A surface that mixes aromatic rings with charged side chains poses a double problem: a binder must cover the nonpolar groups without leaving the charges cut off from both water and polar partners. The site on this target, a HAD family hydrolase, was such a surface, with tryptophan, phenylalanine and proline among arginines and an aspartate.

The target sequence was: MVSDAVTTAFDPDDVRTLDGAAEAVAAAADRGPVAVLSNCSVPGLVERTLARSDLDADRFDAIVASVDAGWRKPFDAAFEHAADALGVDAASLVHVGDDPRADGGIRTLGGTFVDVSDVPLTELPAYLEAES

The starting design, an 80-residue minibinder, was: QSLLFKDEKKFKEIFGDDEEAIAVFKNYYKVYLGYGFAESLEDFIEIFLEEYGPDEVLASMPEKERKVFEKILKRLKEYQ

The two are predicted to dock like this:
């Protein structure tokens, strides 16, 4: 059972590398599978935006946009699509984001929502280590 | 218990037998209520119409989701 699968929100319209983002992704990838789960309706945009960013797209095991999943967060199907792509149950996901109205939906499936306003990305590696 | 449980009859009243519309609307309601963005079903209906009613918001959704949202919005407007 993979207990430390992480999904992260990603907004291609506001592509800025936040402090600690690369380190947070690396820490998550060390613990288990990692995916992007984005409310993006434009095919391929998340992938192209990641390619232009400071983030290492190869660290993500899956890149899921709502256009491909057919549903946006907070609806259950969006998180289930990402969980399926990672080969885990949605209840085992740790979903990192900044918008409880969308990202908080993971909690209806029994997963964990990490709000970056509470746990900044610079603190995520320590958070994930303590969670274990 | 959950406020969602006591609102189940209202979902059927508003949406009839449209289980897809109910599932989507109820999911959004649970999240908004749980985080304090809405205080009641009536409050949430008003918020939903305001946040998801604009054409530009609907256009930003995947096609299948947009069609469900259009049904939800129609039924909410009829209910009020």
């Amino acid at each position: 059972m993979v207990s430390d699968a992480v999904t992260t929100a990603f907004d291609p319209d506001d592509v800025r590398t936040l402090d600690g983002a690369a380190e947070a992704v690396a820490a998550a990838a060390d613990r288990g599978p990692v995916a992007v789960l984005s409310n993006c309706s434009v095919p391929g945009l998340v992938e192209r935006t990641l390619a232009r960013s400071d983030l290492d797209a190869d660290r993500f095991d899956a890149i899921v946009a709502s256009v491909d999943a057919g549903w946006r967060k907070p609806f259950d199907a969006a998180f289930e699509h990402a969980a399926d792509a990672l080969g885990v149950d949605a209840a085992s996901l740790v979903h990192v984001g900044d918008d409880p109205r969308a990202d908080g939906g993971i909690r209806t499936l029994g997963g964990t929502f990490v709000d970056v306003s509470d746990v900044p990305l610079t603190e995520l590696p320590a958070y994930l280590e303590a969670e274990s | 218990q959950s406020l969602l449980f006591k609102d189940e009859k209202k979902f059927k009243e508003i949406f009839g037998d449209d289980e897809e519309a109910i599932a989507v609307f109820k999911n959004y309601y649970k999240v908004y209520l749980g985080y304090g963005f809405a205080e009641s079903l009536e409050d949430f209906i008003e918020i939903f119409l305001e946040e998801y009613g604009p054409d530009e918001v609907l256009a930003s959704m995947p096609e299948k989701e947009r069609k469900v949202f259009e049904k939800i919005l129609k039924r909410l407007k009829e209910y009020q």

All structures and effects on binding described here were estimates from computer modelling, and none was measured. Each candidate was made by mutating the best design so far and was then compared with it.

The first candidate, p.Tyr28Leu, was predicted to reduce binding greatly. In the binder's second helix, Tyr28 had rested against target Pro74, whereas the leucine variant had no reliable placement on the target. Aromatic rings pack well against proline, and a shorter, branched side chain may have fitted poorly.

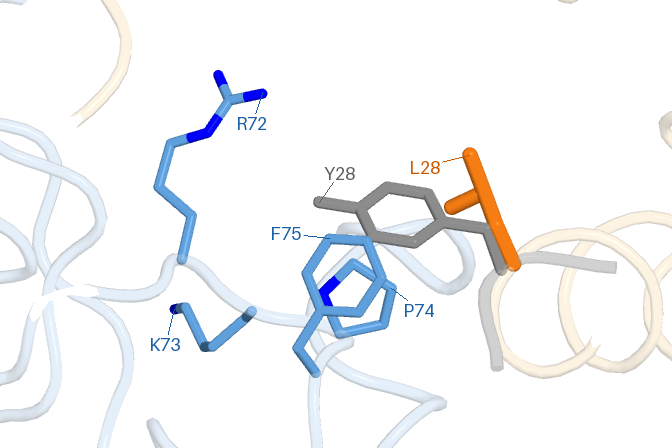
The p.Tyr28Leu site, with the old side chain gray, the new one orange, and target Arg72, Lys73, Pro74 and Phe75 blue. Dashes in these pictures mark polar contacts in a single prediction; the text goes by what most predictions agree on, which may be fewer bonds.

The p.Phe44Met candidate was expected to bind the target better. Neither residue at this third-helix position made steady contact with the target, so the contacts did not explain the gain. The mutation was carried forward.

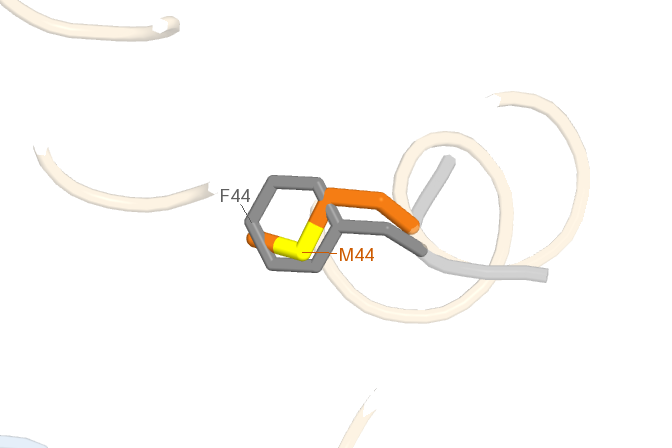
The p.Phe44Met site, with no target residue near enough to draw.

When p.Asn27Gln and p.Tyr28Gln were assessed together, predicted binding was judged far worse. Binder Asn27 had touched target Phe75 and hydrogen-bonded to the backbone of target Asp76, while binder Tyr28 covered target Pro74. With two glutamines, no dependable complex emerged, and the loss could not be assigned to either alone.

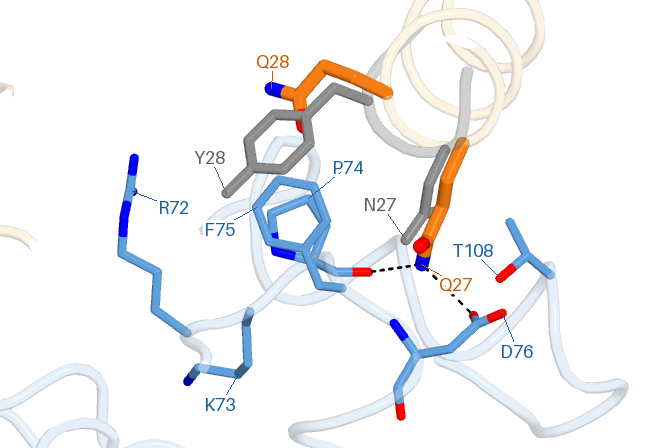
The mutations p.Asn27Gln and p.Tyr28Gln near target Pro74, Phe75, Asp76 and Thr108.

The computed effect of p.Tyr32Arg was to weaken binding. Tyr32, in the binder's second helix, had lain against target Arg101. Arginine preserved that contact but brought two positive charges together, so repulsion was the likely cost.

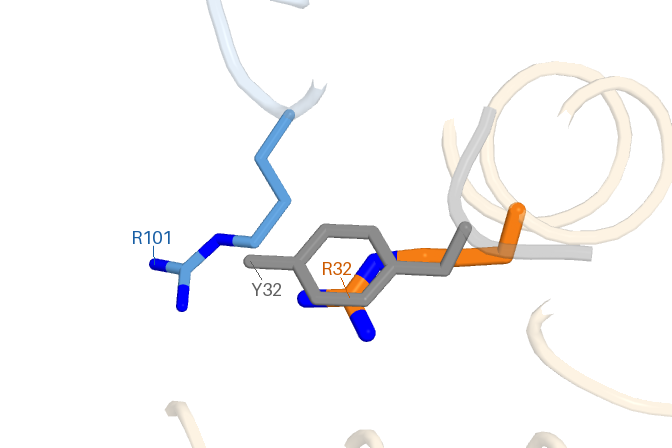
The p.Tyr32Arg site beside target Arg101.

A candidate combining p.Val24Leu and p.Lys64Phe was modelled as binding worse. Binder position 24, in the second helix, still met target Trp71 and Phe75, and position 64, in the fifth, still met that tryptophan. However, binder Pro62 lost target Ser66, Gly70 and Arg72 while gaining Val67. One or both bulkier side chains may have displaced the loop carrying this proline.

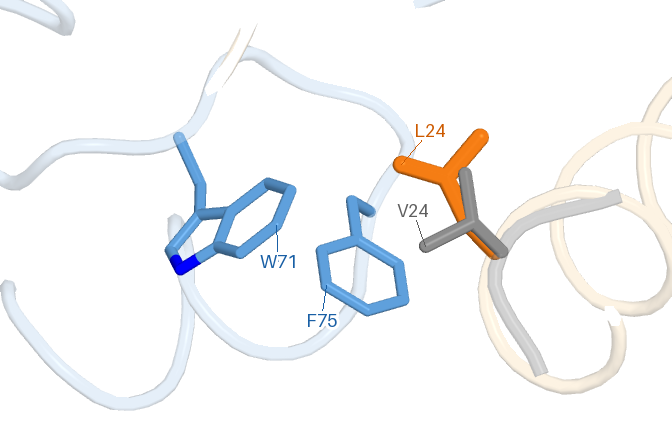
The p.Val24Leu site with target Trp71 and Phe75.

Set against the best design so far, p.Asn27Leu was judged much poorer in predicted binding. The binder no longer settled convincingly on the target. Leucine resembles asparagine in shape, but its side chain could not supply the hydrogen bond to the backbone of target Asp76, which suggested a need for a polar group here.

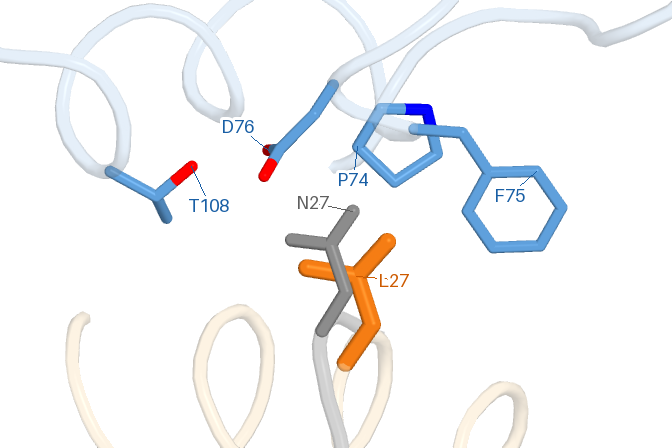
The p.Asn27Leu site among target Pro74, Phe75, Asp76 and Thr108.

The mutation p.Tyr32Met lowered predicted binding. Where tyrosine had packed against target Arg101, methionine left the binder's position uncertain. A flexible chain probably made a poor substitute for a flat ring beside arginine's planar guanidinium group.

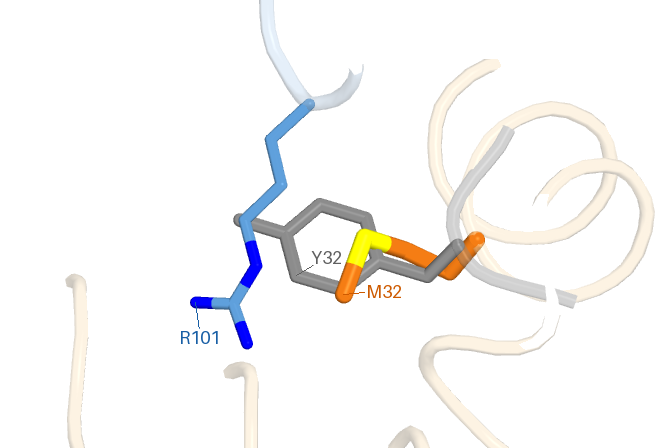
The p.Tyr32Met site with target Arg101.

The p.Tyr32Ala candidate was predicted to bind far worse. It too lacked a trustworthy bound arrangement. A methyl group could offer target Arg101 little surface, and the three substitutions together suggested that this position favored a large, uncharged ring.

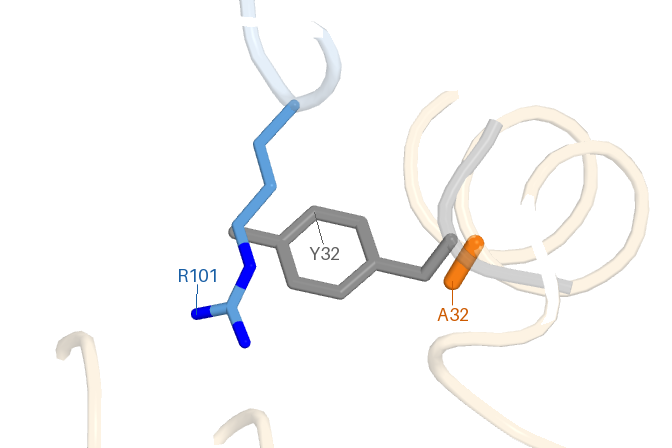
The p.Tyr32Ala site facing target Arg101.

The pair p.Asn27Gln and p.Gly34Tyr was evaluated next, and its predicted binding was judged better. Binder Gln27 kept contact with target Phe75 and hydrogen-bonded to target Asp76, Thr108 and the Pro74 backbone. Farther along the second helix, where glycine had made no steady contact, Tyr34 lay against target Arg107 and hydrogen-bonded to it. Binder Tyr35 gave up its own bond to that arginine, and binder Pro62 lost target Ser66 and Arg72.

The longer amide, the added ring or both could have supplied the gain, and both mutations were kept. The tolerance of glutamine at position 27 also hinted that p.Tyr28Gln had harmed the earlier pair.

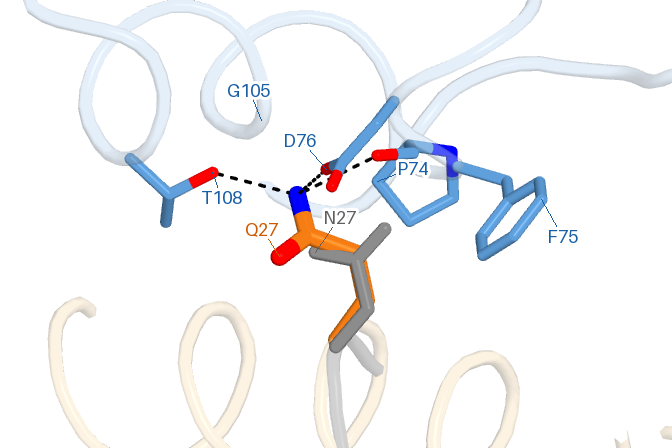
The p.Asn27Gln site with target Pro74, Phe75, Asp76, Gly105 and Thr108.

Together, p.Glu51Lys and p.Glu65Tyr sharply reduced computed binding. Binder Glu51, in the third helix, had formed a salt bridge with target Arg101. Binder Glu65, in the fifth, had formed another with target Arg72, also bonding to its backbone and touching target Trp71. The variant could not be placed with confidence, plausibly because both arginines lost acidic partners, although the two mutations were not tested separately.

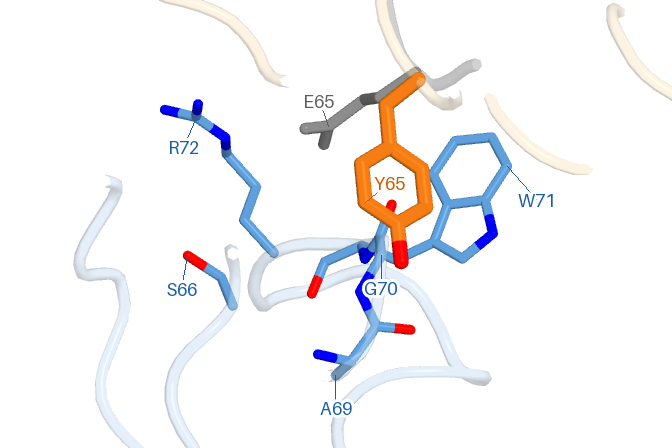
The p.Glu65Tyr site, with the variant laid onto the earlier design's pose, near target Gly70, Trp71 and Arg72.

The p.Lys30Met candidate was expected to bind less well. Both side chains at this second-helix position only grazed target Thr108, leaving the decline unexplained by contacts.

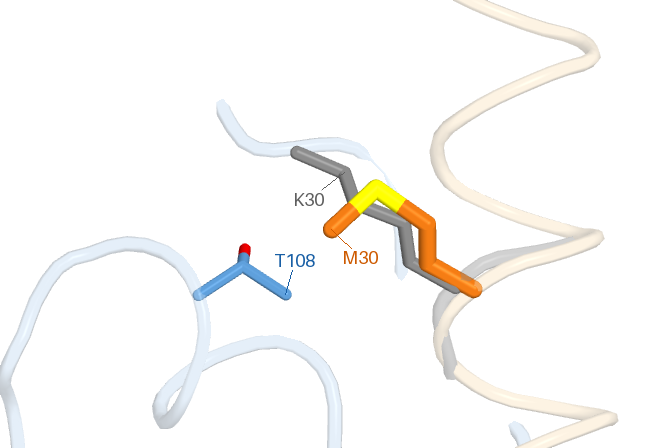
The p.Lys30Met site near target Thr108.

Compared with the best design so far, a candidate bearing p.Tyr28Met and p.Phe69His was judged better in modelled binding. Binder position 28 switched from target Pro74 to Phe75. In the fifth helix, His69 reached the same ring, whereas Phe69 had had no steady target contact. Binder Glu65 also gained target Phe75, and binder Pro62 regained target Arg72. Binder Gln27 exchanged its bond to the backbone of target Pro74 for one to that of Asp76, and lost its packing on target Phe75 and its bond to target Thr108.

Methionine, nonpolar and unbranched, may have adapted where leucine and glutamine could not, but its contribution was inseparable from that of histidine. Both mutations were retained.

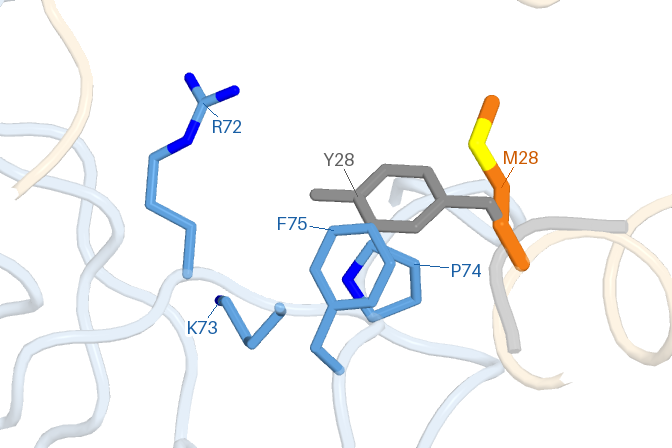
The p.Tyr28Met site with target Arg72, Lys73, Pro74 and Phe75.

The predicted effect of p.Val31Tyr was a large loss of binding. Val31, in the binder's second helix, had sat against target Arg101 and Gly104, but tyrosine gave no well-defined complex. Glycine lets a helix approach closely, and there was probably too little room for a ring.

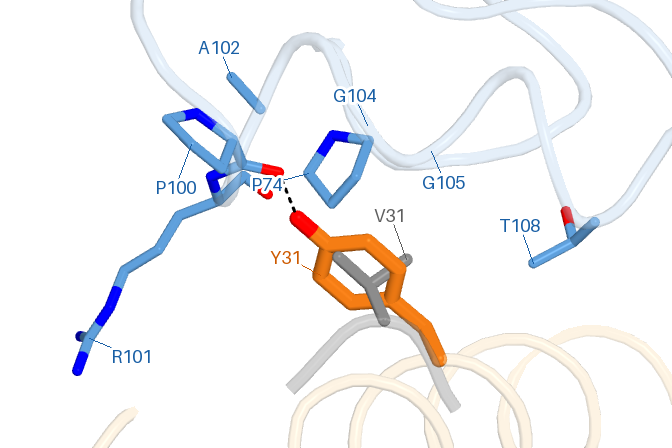
The p.Val31Tyr site among target Pro74, Arg101, Gly104, Gly105 and Thr108.

The p.Met61Leu candidate was predicted to bind far better. In the loop before the binder's fifth helix, methionine had only brushed target Arg72, whereas leucine packed against it. Binder Tyr52 gained contact with target Phe75, and binder Glu65 traded its salt bridge with target Arg72 for a hydrogen bond between its own backbone and that of target Gly70. The less flexible leucine may have seated the loop more snugly, and it was carried forward.

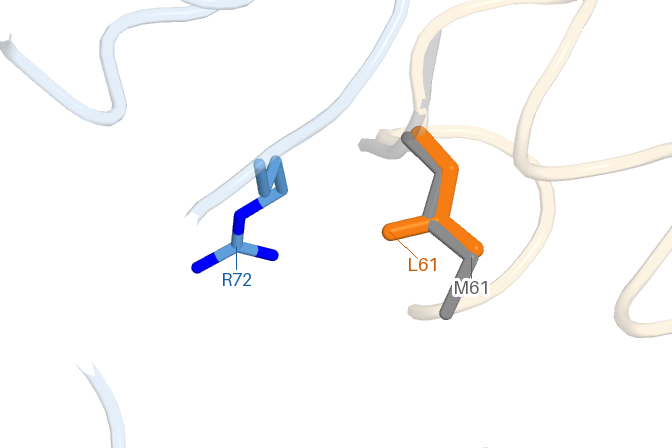
The p.Met61Leu site beside target Arg72.

For p.Val31Ile, computed binding was judged about equivalent. Valine by then contacted only target Gly104, and isoleucine added target Gly105 and Thr108. One extra carbon apparently fitted without bringing an advantage, so valine stayed.

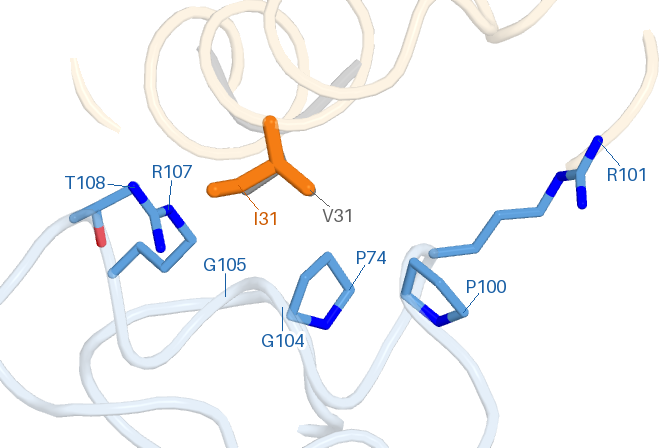
The p.Val31Ile site with target Gly104, Gly105, Thr108 and their neighbors.

The mutation p.Tyr35Arg greatly weakened predicted binding. Tyr35, in the binder's second helix, had spanned target Pro100, Gly104, Arg107 and Phe113, and with arginine no credible placement remained. The mutation presumably removed broad aromatic packing while setting a positive charge beside target Arg107.

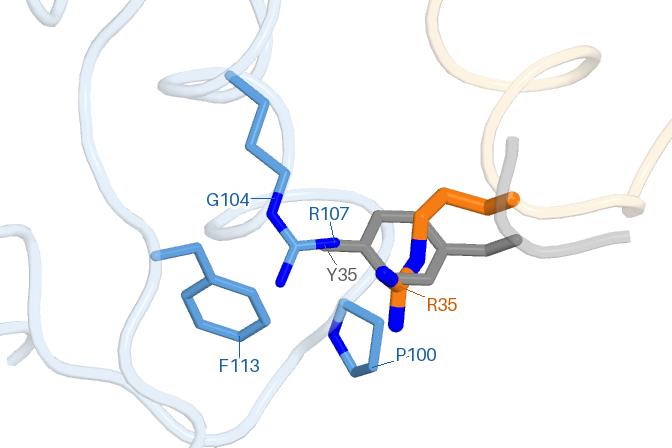
The p.Tyr35Arg site with target Pro100, Gly104, Arg107 and Phe113.

The best design overall was the p.Met61Leu candidate, which also carried p.Asn27Gln, p.Tyr28Met, p.Gly34Tyr, p.Phe44Met and p.Phe69His. It was predicted to bind far better than the starting design, through a confidently modelled interface.

Its sequence was: QSLLFKDEKKFKEIFGDDEEAIAVFKQMYKVYLYYGFAESLEDMIEIFLEEYGPDEVLASLPEKERKVHEKILKRLKEYQ

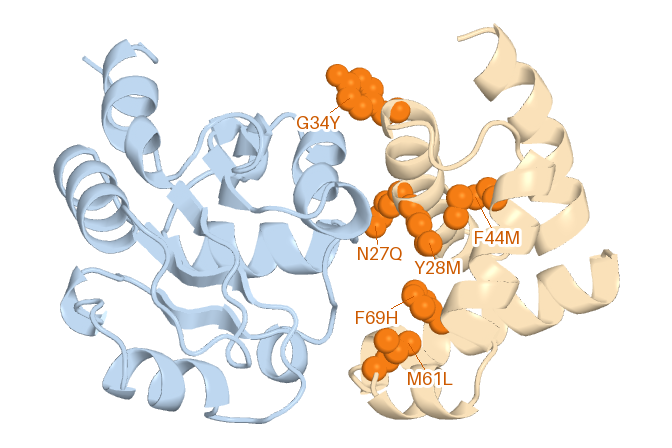
The whole final complex, with the target pale blue, the binder pale orange and side chains differing from the start as orange spheres.

The predictions favored a binder that met the target's arginines with uncharged packing surfaces: Tyr32 and Phe37 against target Arg101, Tyr34 and Tyr35 against target Arg107, and Leu61 against target Arg72. They also favored an amide at binder position 27 for bonding to target Asp76, and a compact aliphatic residue at 31 over target Gly104. Binder Val24, Met28, Tyr52, Val68 and His69 covered the patch formed by target Trp71 and Phe75, while binder Pro62 and Glu65 engaged the target loop around Gly70. Gln27 with Tyr34, and Met28 with His69, were supported only as pairs, and the preferences for binder Met44 and Lys30 went unexplained.

The predictions disfavored arginine at binder positions 32 and 35, nonaromatic replacements at 32, leucine at 27 or 28, and a bulky ring at 31. They also argued against enlarging positions 24 and 64 together, or replacing the glutamates at 51 and 65 with lysine and tyrosine.